The target was a site-specific, adenine-specific DNA methyltransferase from Priestia, or possibly one domain of it. Its site was mostly helical, with adjoining loops, and mixed hydrophobic side chains with charged ones.

Target sequence: MNKQLMTNLVNTLTKYKDGTGEHDRAIFETFLYGVFDEKNRNYTVIQHLPLLAEVLAEKKRVDLVDDITFANHNAAHELDVHLRELKY

Starting nanobody (VHH): QVQLQESGGGLVQPGGSLRLSCAASGLTFRLTAMGWFRQAPGKEREFVAMIGGRLGSTDYADSVKGRFTISRDNGKNTVYLQMDSLKPEDTAVYYCAAVTPVVDPNDNFVPKYSWGQGTQVTVSS

Folding the sequences together gives this model.
């Protein structure tokens, strides 16, 4: 997992969360749970949570941590720890 | 590898009802957004209804709100479209769709749409 791929993930989540398309909410949910759901376990993303925290802070999208909590509370907790370390 | 099979289409009179079904395989159904689109002759395929995976959030086209209801049964890997108060304007081939997250060759996260073969709905006197 590199920073550009993680940035692309955050950009996609942002697009569908903020989007006004007729079914953008359902697409957002598919991405959110497809990546973060505990049973789905996207090992690549989950193993790079410090990098995700950096990208969330850079994009000013730390609000997405609340959405991630619904899919994976342990991942959301780790993100909060890393965001605090970044003084965000 | 994703397979979607629609059923339940047919001929009905205006004001009638139909229930469409779509059985899905080759995907993680409980996490996958599922929906219905339709295409009338000479027109572009248009959105009808979508239901989110885990939370089951629903969205409808304005033209069907209040008349159509989308639902899902995760135990049967099946999505449904209950169509009530049918009008001649609802005549179309109805397609089941599944939306899955993929990474494209340019490393972008994009939605991938998988489609069924379609089922004909005809509303006529």
């Amino acid at each position: 997992m590199n920073k550009q791929l993680m940035t692309n993930l955050v950009n996609t989540l942002t697009k569908y969360k903020d989007g006004t398309g007729e079914h953008d909410r359902a697409i957002f949910e598919t991405f959110l749970y497809g990546v973060f759901d505990e049973k789905n376990r996207n090992y690549t993303v989950i193993q790079h949570l410090p990098l995700l925290a950096e990208v969330l802070a850079e994009k000013k999208r730390v609000d997405l941590v609340d959405d991630i909590t619904f899919a994976n509370h342990n991942a959301a907790h780790e993100l909060d720890v890393h965001l605090r370390e970044l003084k965000y | 590898q994703v397979q979607l099979q629609e059923s339940g289409g047919g001929l009905v009179q205006p004001g009638g009802s139909l229930r469409l079904s779509c059985a899905a395989s080759g995907l993680t159904f409980r996490l996958t957004a599922m929906g219905w689109f339709r295409q009338a002759p000479g027109k572009e395929r248009e959105f009808v209804a979508m239901i989110g995976g885990r939370l089951g959030s629903t969205d409808y086209a304005d033209s069907v709100k209040g008349r159509f209801t989308i639902s899902r049964d995760n135990g049967k890997n099946t999505v449904y479209l209950q169509m009530d108060s049918l009008k001649p304007e609802d005549t179309a081939v109805y397609y089941c769709a599944a939306v899955t997250p993929v990474v494209d060759p340019n490393d972008n996260f994009v939605p991938k749409y998988s489609w069924g073969q379609g089922t004909q709905v005809t509303v006529s006197s």

All structures and binding effects here were inferred by computation, not observed. Numbering is sequential along each chain, with no antibody scheme. Each edit was made to the nanobody and judged against the template, meaning the best design up to that point.

The first variant had threonine in place of Met50, which lay against target His23 and Ala26, and histidine in place of Val99, which grazed target Ile27 and Thr30. Its affinity was estimated to be far lower than the template's. No reliable complex emerged, so either shortening the methionine or crowding position 99 could have been responsible.

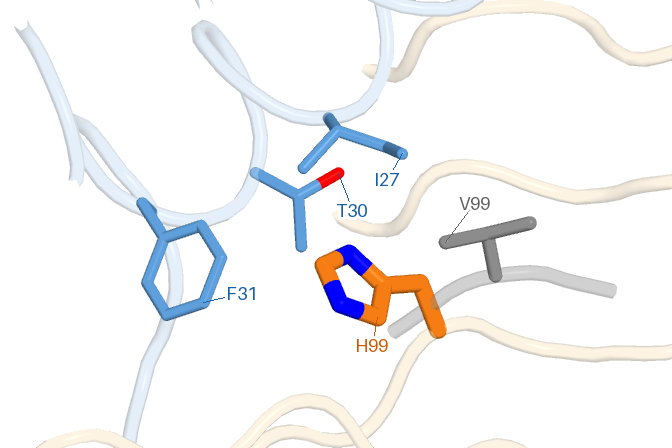
Histidine in place of Val99 near target Ile27, Thr30 and Phe31, with the old side chain gray, the new one orange and target residues blue. Dashes in these pictures mark polar contacts in a single prediction; only those that persist from model to model count as bonds in the text.

Another variant put isoleucine in place of Thr32, which brushed target Thr30, and asparagine in place of Phe109, which nestled among target Leu5, Asn8, Leu9, Thr12 and Phe31. In predicted binding, this was a large step backward. Its placement was uncertain, but a small amide seems a poor filler for that largely hydrophobic pocket.

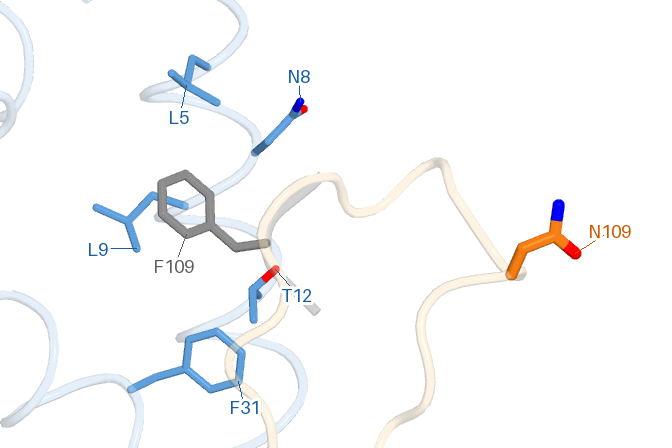
Asparagine in place of Phe109, overlaid on the earlier design's pose, with target Leu5, Asn8, Leu9, Thr12 and Phe31.

Proline in place of Ser57 came with glutamate in place of Tyr113. The serine had touched target Arg25 and hydrogen-bonded to Glu29, while the tyrosine had hydrogen-bonded to target His23. This form performed worse than the template in the predictions. Proline touched Arg25 and Glu29 but had no hydroxyl to offer, and glutamate made no lasting contact. The lost hydrogen bonds were a plausible cause.

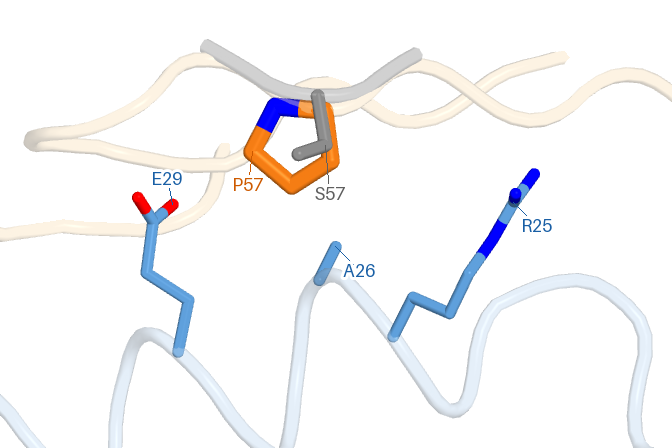
Proline in place of Ser57, with target Arg25, Ala26 and Glu29.

Tyrosine in place of Ser57, the partner of target Glu29, was combined with methionine in place of Val99 and glycine in place of Asn108, which lightly touched target Ile27 and Asn8 respectively. Modelled binding got much worse. Without a dependable structure, overcrowding by the larger side chains remained a guess.

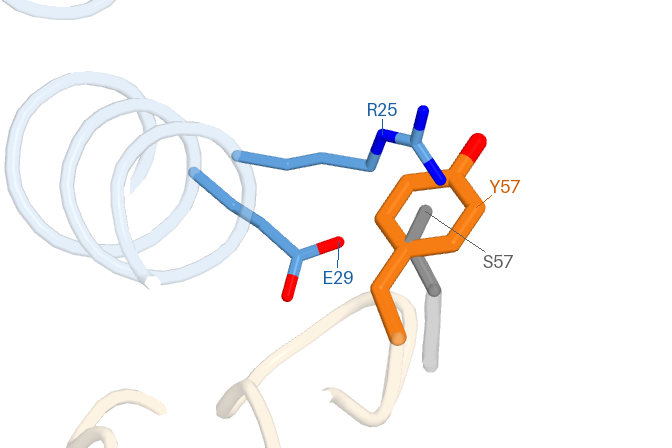
Tyrosine in place of Ser57, with target Arg25 and Glu29.

One variant carried asparagine in place of Leu31, which rested on target Asp37 and Asn40, and arginine in place of Pro101, which sat on target Thr30 and Phe31. Benchmarked against the template, it ranked far lower for computed binding. It could not be placed reliably. Swapping a compact ring for a long, charged chain beside an aromatic surface may have hurt.

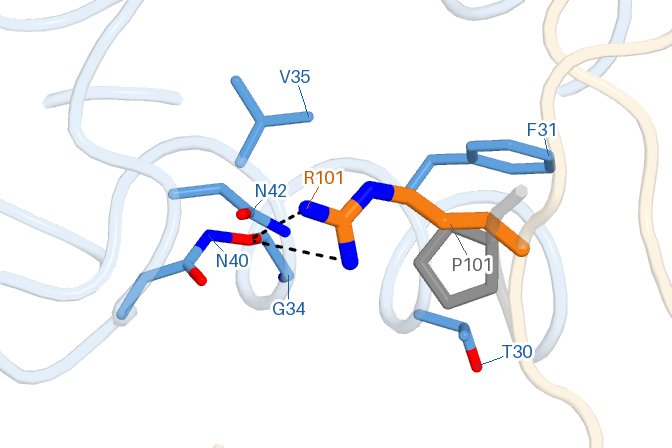
Arginine in place of Pro101, with target Thr30, Phe31, Gly34, Val35, Asn40 and Asn42.

Serine in place of Gly52 was tested alone, at a CDR2 position that only skimmed target Ala26 and Glu29. Predicted binding improved, and this became the template. The serine settled against both residues and hydrogen-bonded to Glu29, while nanobody Pro111 gained contact with target Ile27. A small hydroxyl side chain apparently filled a gap and gave the carboxylate another partner.

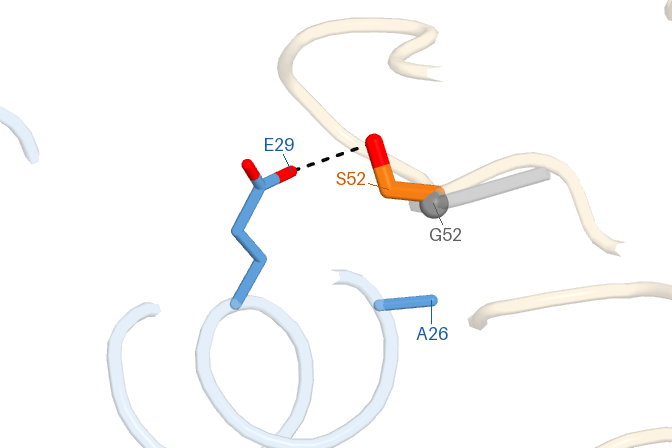
Serine in place of Gly52, with target Ala26 and Glu29.

Glycine in place of Asn108, at the edge of target Asn8, was paired with histidine in place of Tyr113, the hydrogen-bond partner of target His23. Estimated affinity was lower than the template's. Glycine only brushed target Leu5 and Asn8, and histidine, perhaps too short, lost the bond to His23. Nanobody Asp59 also slid from His23 toward target Glu22.

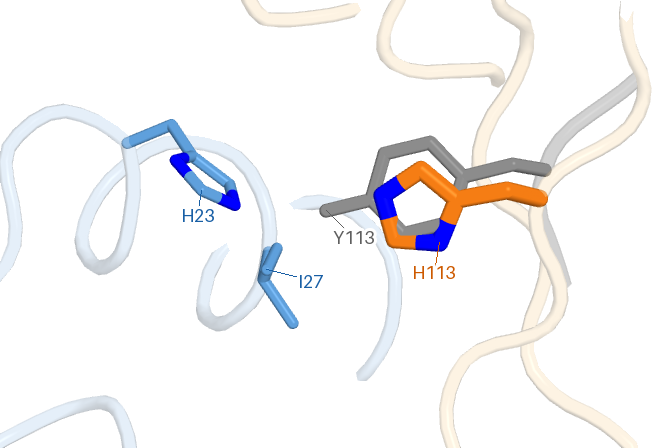
Histidine in place of Tyr113, with target His23 and Ile27.

Asparagine in place of Thr32 and serine in place of Asn106, which grazed target Thr30 and Asn8 respectively, accompanied glycine in place of Ser52, which bonded to target Glu29. The trio was a step backward in modelled binding. The light contacts persisted, but position 52 lost its packing and hydrogen bond. Since serine alone had helped there, its removal was the likeliest cause.

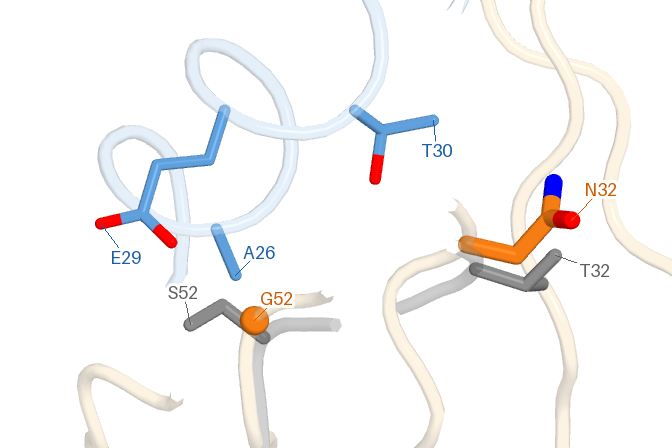
Glycine in place of Ser52 and asparagine in place of Thr32, with target Ala26, Glu29 and Thr30.

Then came asparagine in place of Asp59, serine in place of Pro111 and phenylalanine in place of Tyr113. On the target, the aspartate had touched His23 and formed a salt bridge with Arg25, the proline had covered Tyr16, Ile27 and Phe31, and the tyrosine had bonded to His23. This form was predicted to perform far worse. Asparagine bonded to the target's Glu22 backbone instead, serine kept only Phe31, and phenylalanine hardly reached His23. Neighbouring contacts with Arg25 and His23 also went, so the damage was probably shared.

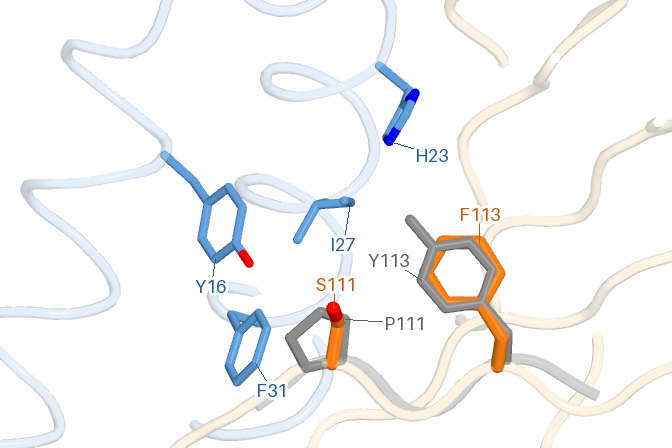
Serine in place of Pro111 and phenylalanine in place of Tyr113, with target Tyr16, His23, Ile27 and Phe31.

Valine in place of Met50, which spanned target His23 and Ala26, was tried with leucine in place of Pro111, the residue against target Tyr16, Ile27 and Phe31. Computed binding got much worse. Valine lost His23, leucine lost Tyr16, nanobody Ser52 lost its packing, and nanobody Asp62 approached the like-charged target Glu22. Both replacements were hydrophobic, which suggested that reach and shape mattered too.

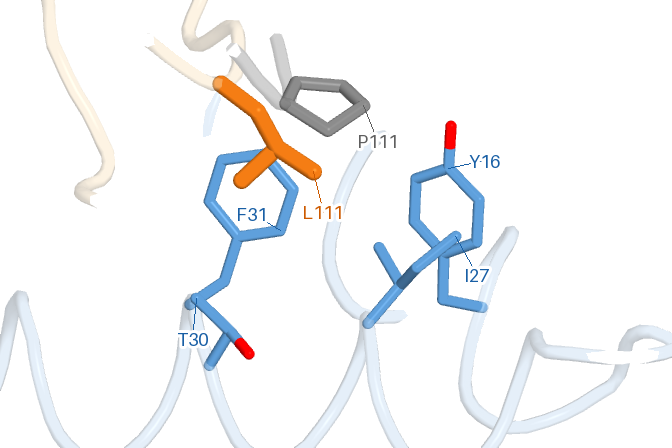
Leucine in place of Pro111, with target Tyr16, Ile27, Thr30 and Phe31.

Threonine in place of Asn108, lightly touching target Asn8, came with methionine in place of Phe109, whose ring met target Leu5, Leu9, Thr12, Phe31 and Tyr43. The variant ranked far below the template for predicted binding. No trustworthy complex resulted. A flexible chain may have been unable to fill the pocket as a broad ring did.

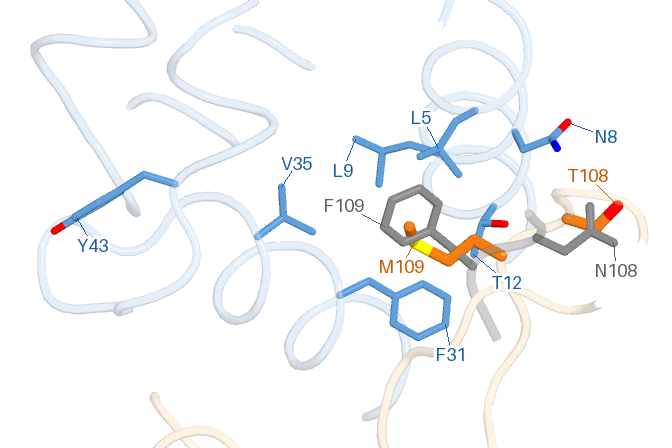
Methionine in place of Phe109 and threonine in place of Asn108, with target Leu5, Asn8, Leu9, Thr12, Phe31, Val35 and Tyr43.

Isoleucine in place of Arg54 was combined with isoleucine in place of Val103. The arginine had lain on target Tyr33 and formed a salt bridge with Asp37, while the valine had grazed target Leu5. Modelled binding improved, and both edits entered the template. Ile54 kept the Tyr33 contact, and Ile103 reached target Tyr43. Better hydrophobic packing may have outweighed the lost salt bridge, though neither edit was isolated.

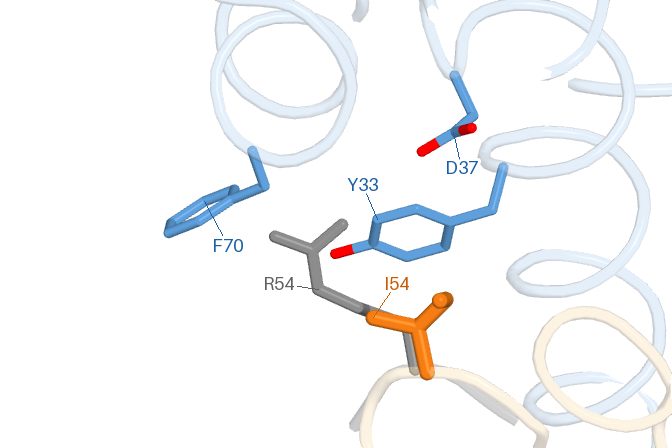
Isoleucine in place of Arg54, with target Tyr33, Asp37 and Phe70.

Isoleucine in place of Met34, which had no stable target contact, was joined by isoleucine in place of Val99, which skimmed target Ile27 and Thr30. Estimated affinity was close to the template's, and neither edit was kept. Ile34 stayed off the target. Ile99 leaned on Ile27, but nanobody Asp59 lost target His23, possibly cancelling any gain.

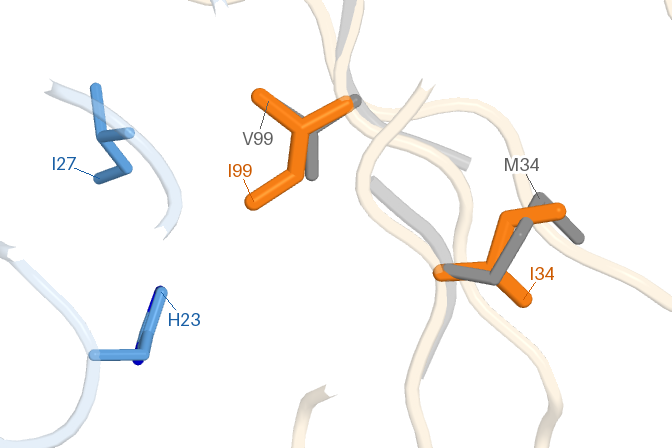
Isoleucine in place of both Val99 and Met34, with target His23 and Ile27.

Arginine in place of Gly56 and glutamine in place of Lys112, both at positions without steady target contact, accompanied tryptophan in place of Phe109, in the pocket around target Leu9 and Phe31. In predicted binding this was an improvement, and all three edits were carried forward. Tryptophan kept the old contacts, reached target Val35 and Val45, and hydrogen-bonded to the target's Leu5 backbone. Nanobody Asn108 also gained a bond to target Asn8. Arg56 and Gln112 made no lasting contact, so the larger ring with its NH donor was the likely, though unproven, explanation.

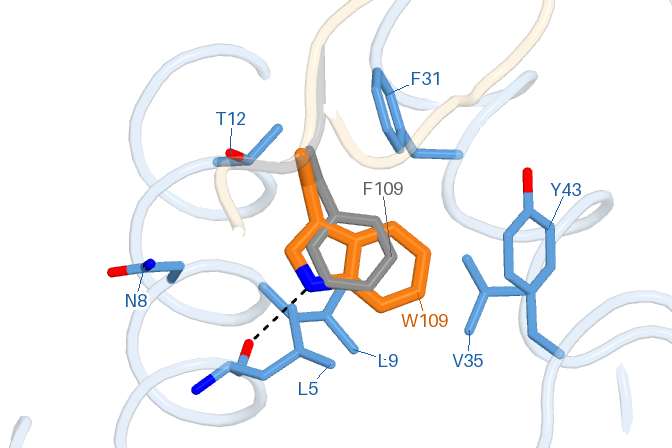
Tryptophan in place of Phe109, with target Leu5, Asn8, Leu9, Thr12, Phe31, Val35 and Tyr43.

Phenylalanine in place of Leu31 was a single edit, where the leucine rested on target Tyr33, Asp37 and Asn40. This form performed worse than the template in the modelling. The ring found no new partners, and nanobody Pro101 lost its packing on target Tyr43. The extra bulk may have nudged CDR3 aside.

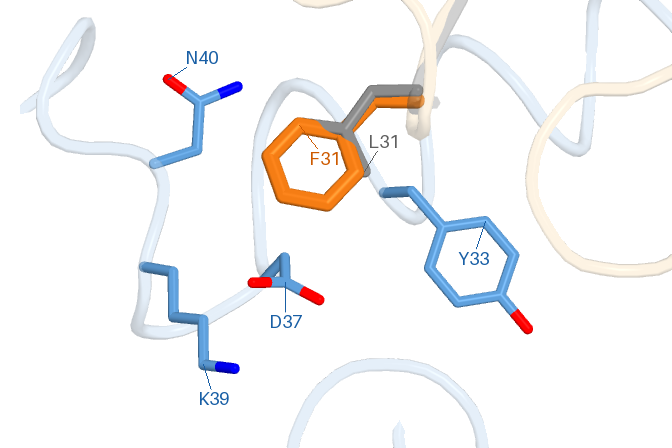
Phenylalanine in place of Leu31, with target Tyr33, Asp37, Lys39 and Asn40.

With methionine in place of Ile54, which lay against target Tyr33, predicted binding stayed about where it was. Methionine made the same contact, suggesting that either nonpolar chain suited this spot. The template kept its isoleucine.

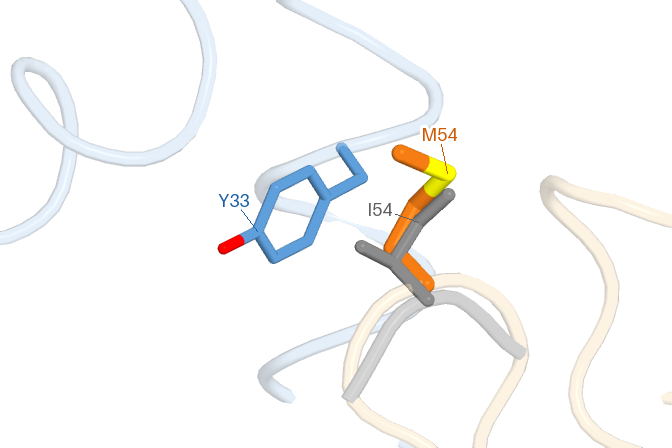
Methionine in place of Ile54, with target Tyr33.

The best design overall carried Ser52, Ile54, Arg56, Ile103, Trp109 and Gln112. It was predicted to bind far better than the starting nanobody, with a confidently modelled interface.

Final sequence: QVQLQESGGGLVQPGGSLRLSCAASGLTFRLTAMGWFRQAPGKEREFVAMISGILRSTDYADSVKGRFTISRDNGKNTVYLQMDSLKPEDTAVYYCAAVTPVIDPNDNWVPQYSWGQGTQVTVSS

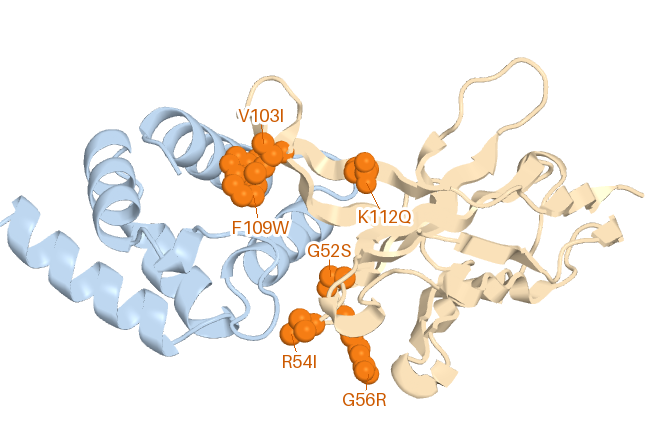
The final complex, with the target pale blue, the nanobody pale orange and side chains that differ from the start as orange spheres.

For this target, the predictions favored a large aromatic at nanobody position 109, preferably tryptophan, in the pocket lined by target Leu5, Leu9, Phe31, Val35, Tyr43 and Val45. Around it they favored prolines at 101 and 111 against target Phe31 and isoleucine at 103 against target Tyr43. Elsewhere, methionine at 50 spanned target His23 and Ala26, while leucine at 31 and isoleucine or methionine at 54 suited target Tyr33.

The preferred polar partners were serines at 52 and 57 for target Glu29, aspartate at 59 for Arg25 and tyrosine at 113 for His23. Nanobody Arg30 kept its salt bridge with target Asp37, whereas the one from position 54 appeared dispensable. The predictions argued against shrinking residue 109, replacing either proline, shortening Met50, removing those polar partners or putting phenylalanine at 31. Of these warnings, only those about positions 31 and 52 had support from single edits, so the others remain more tentative.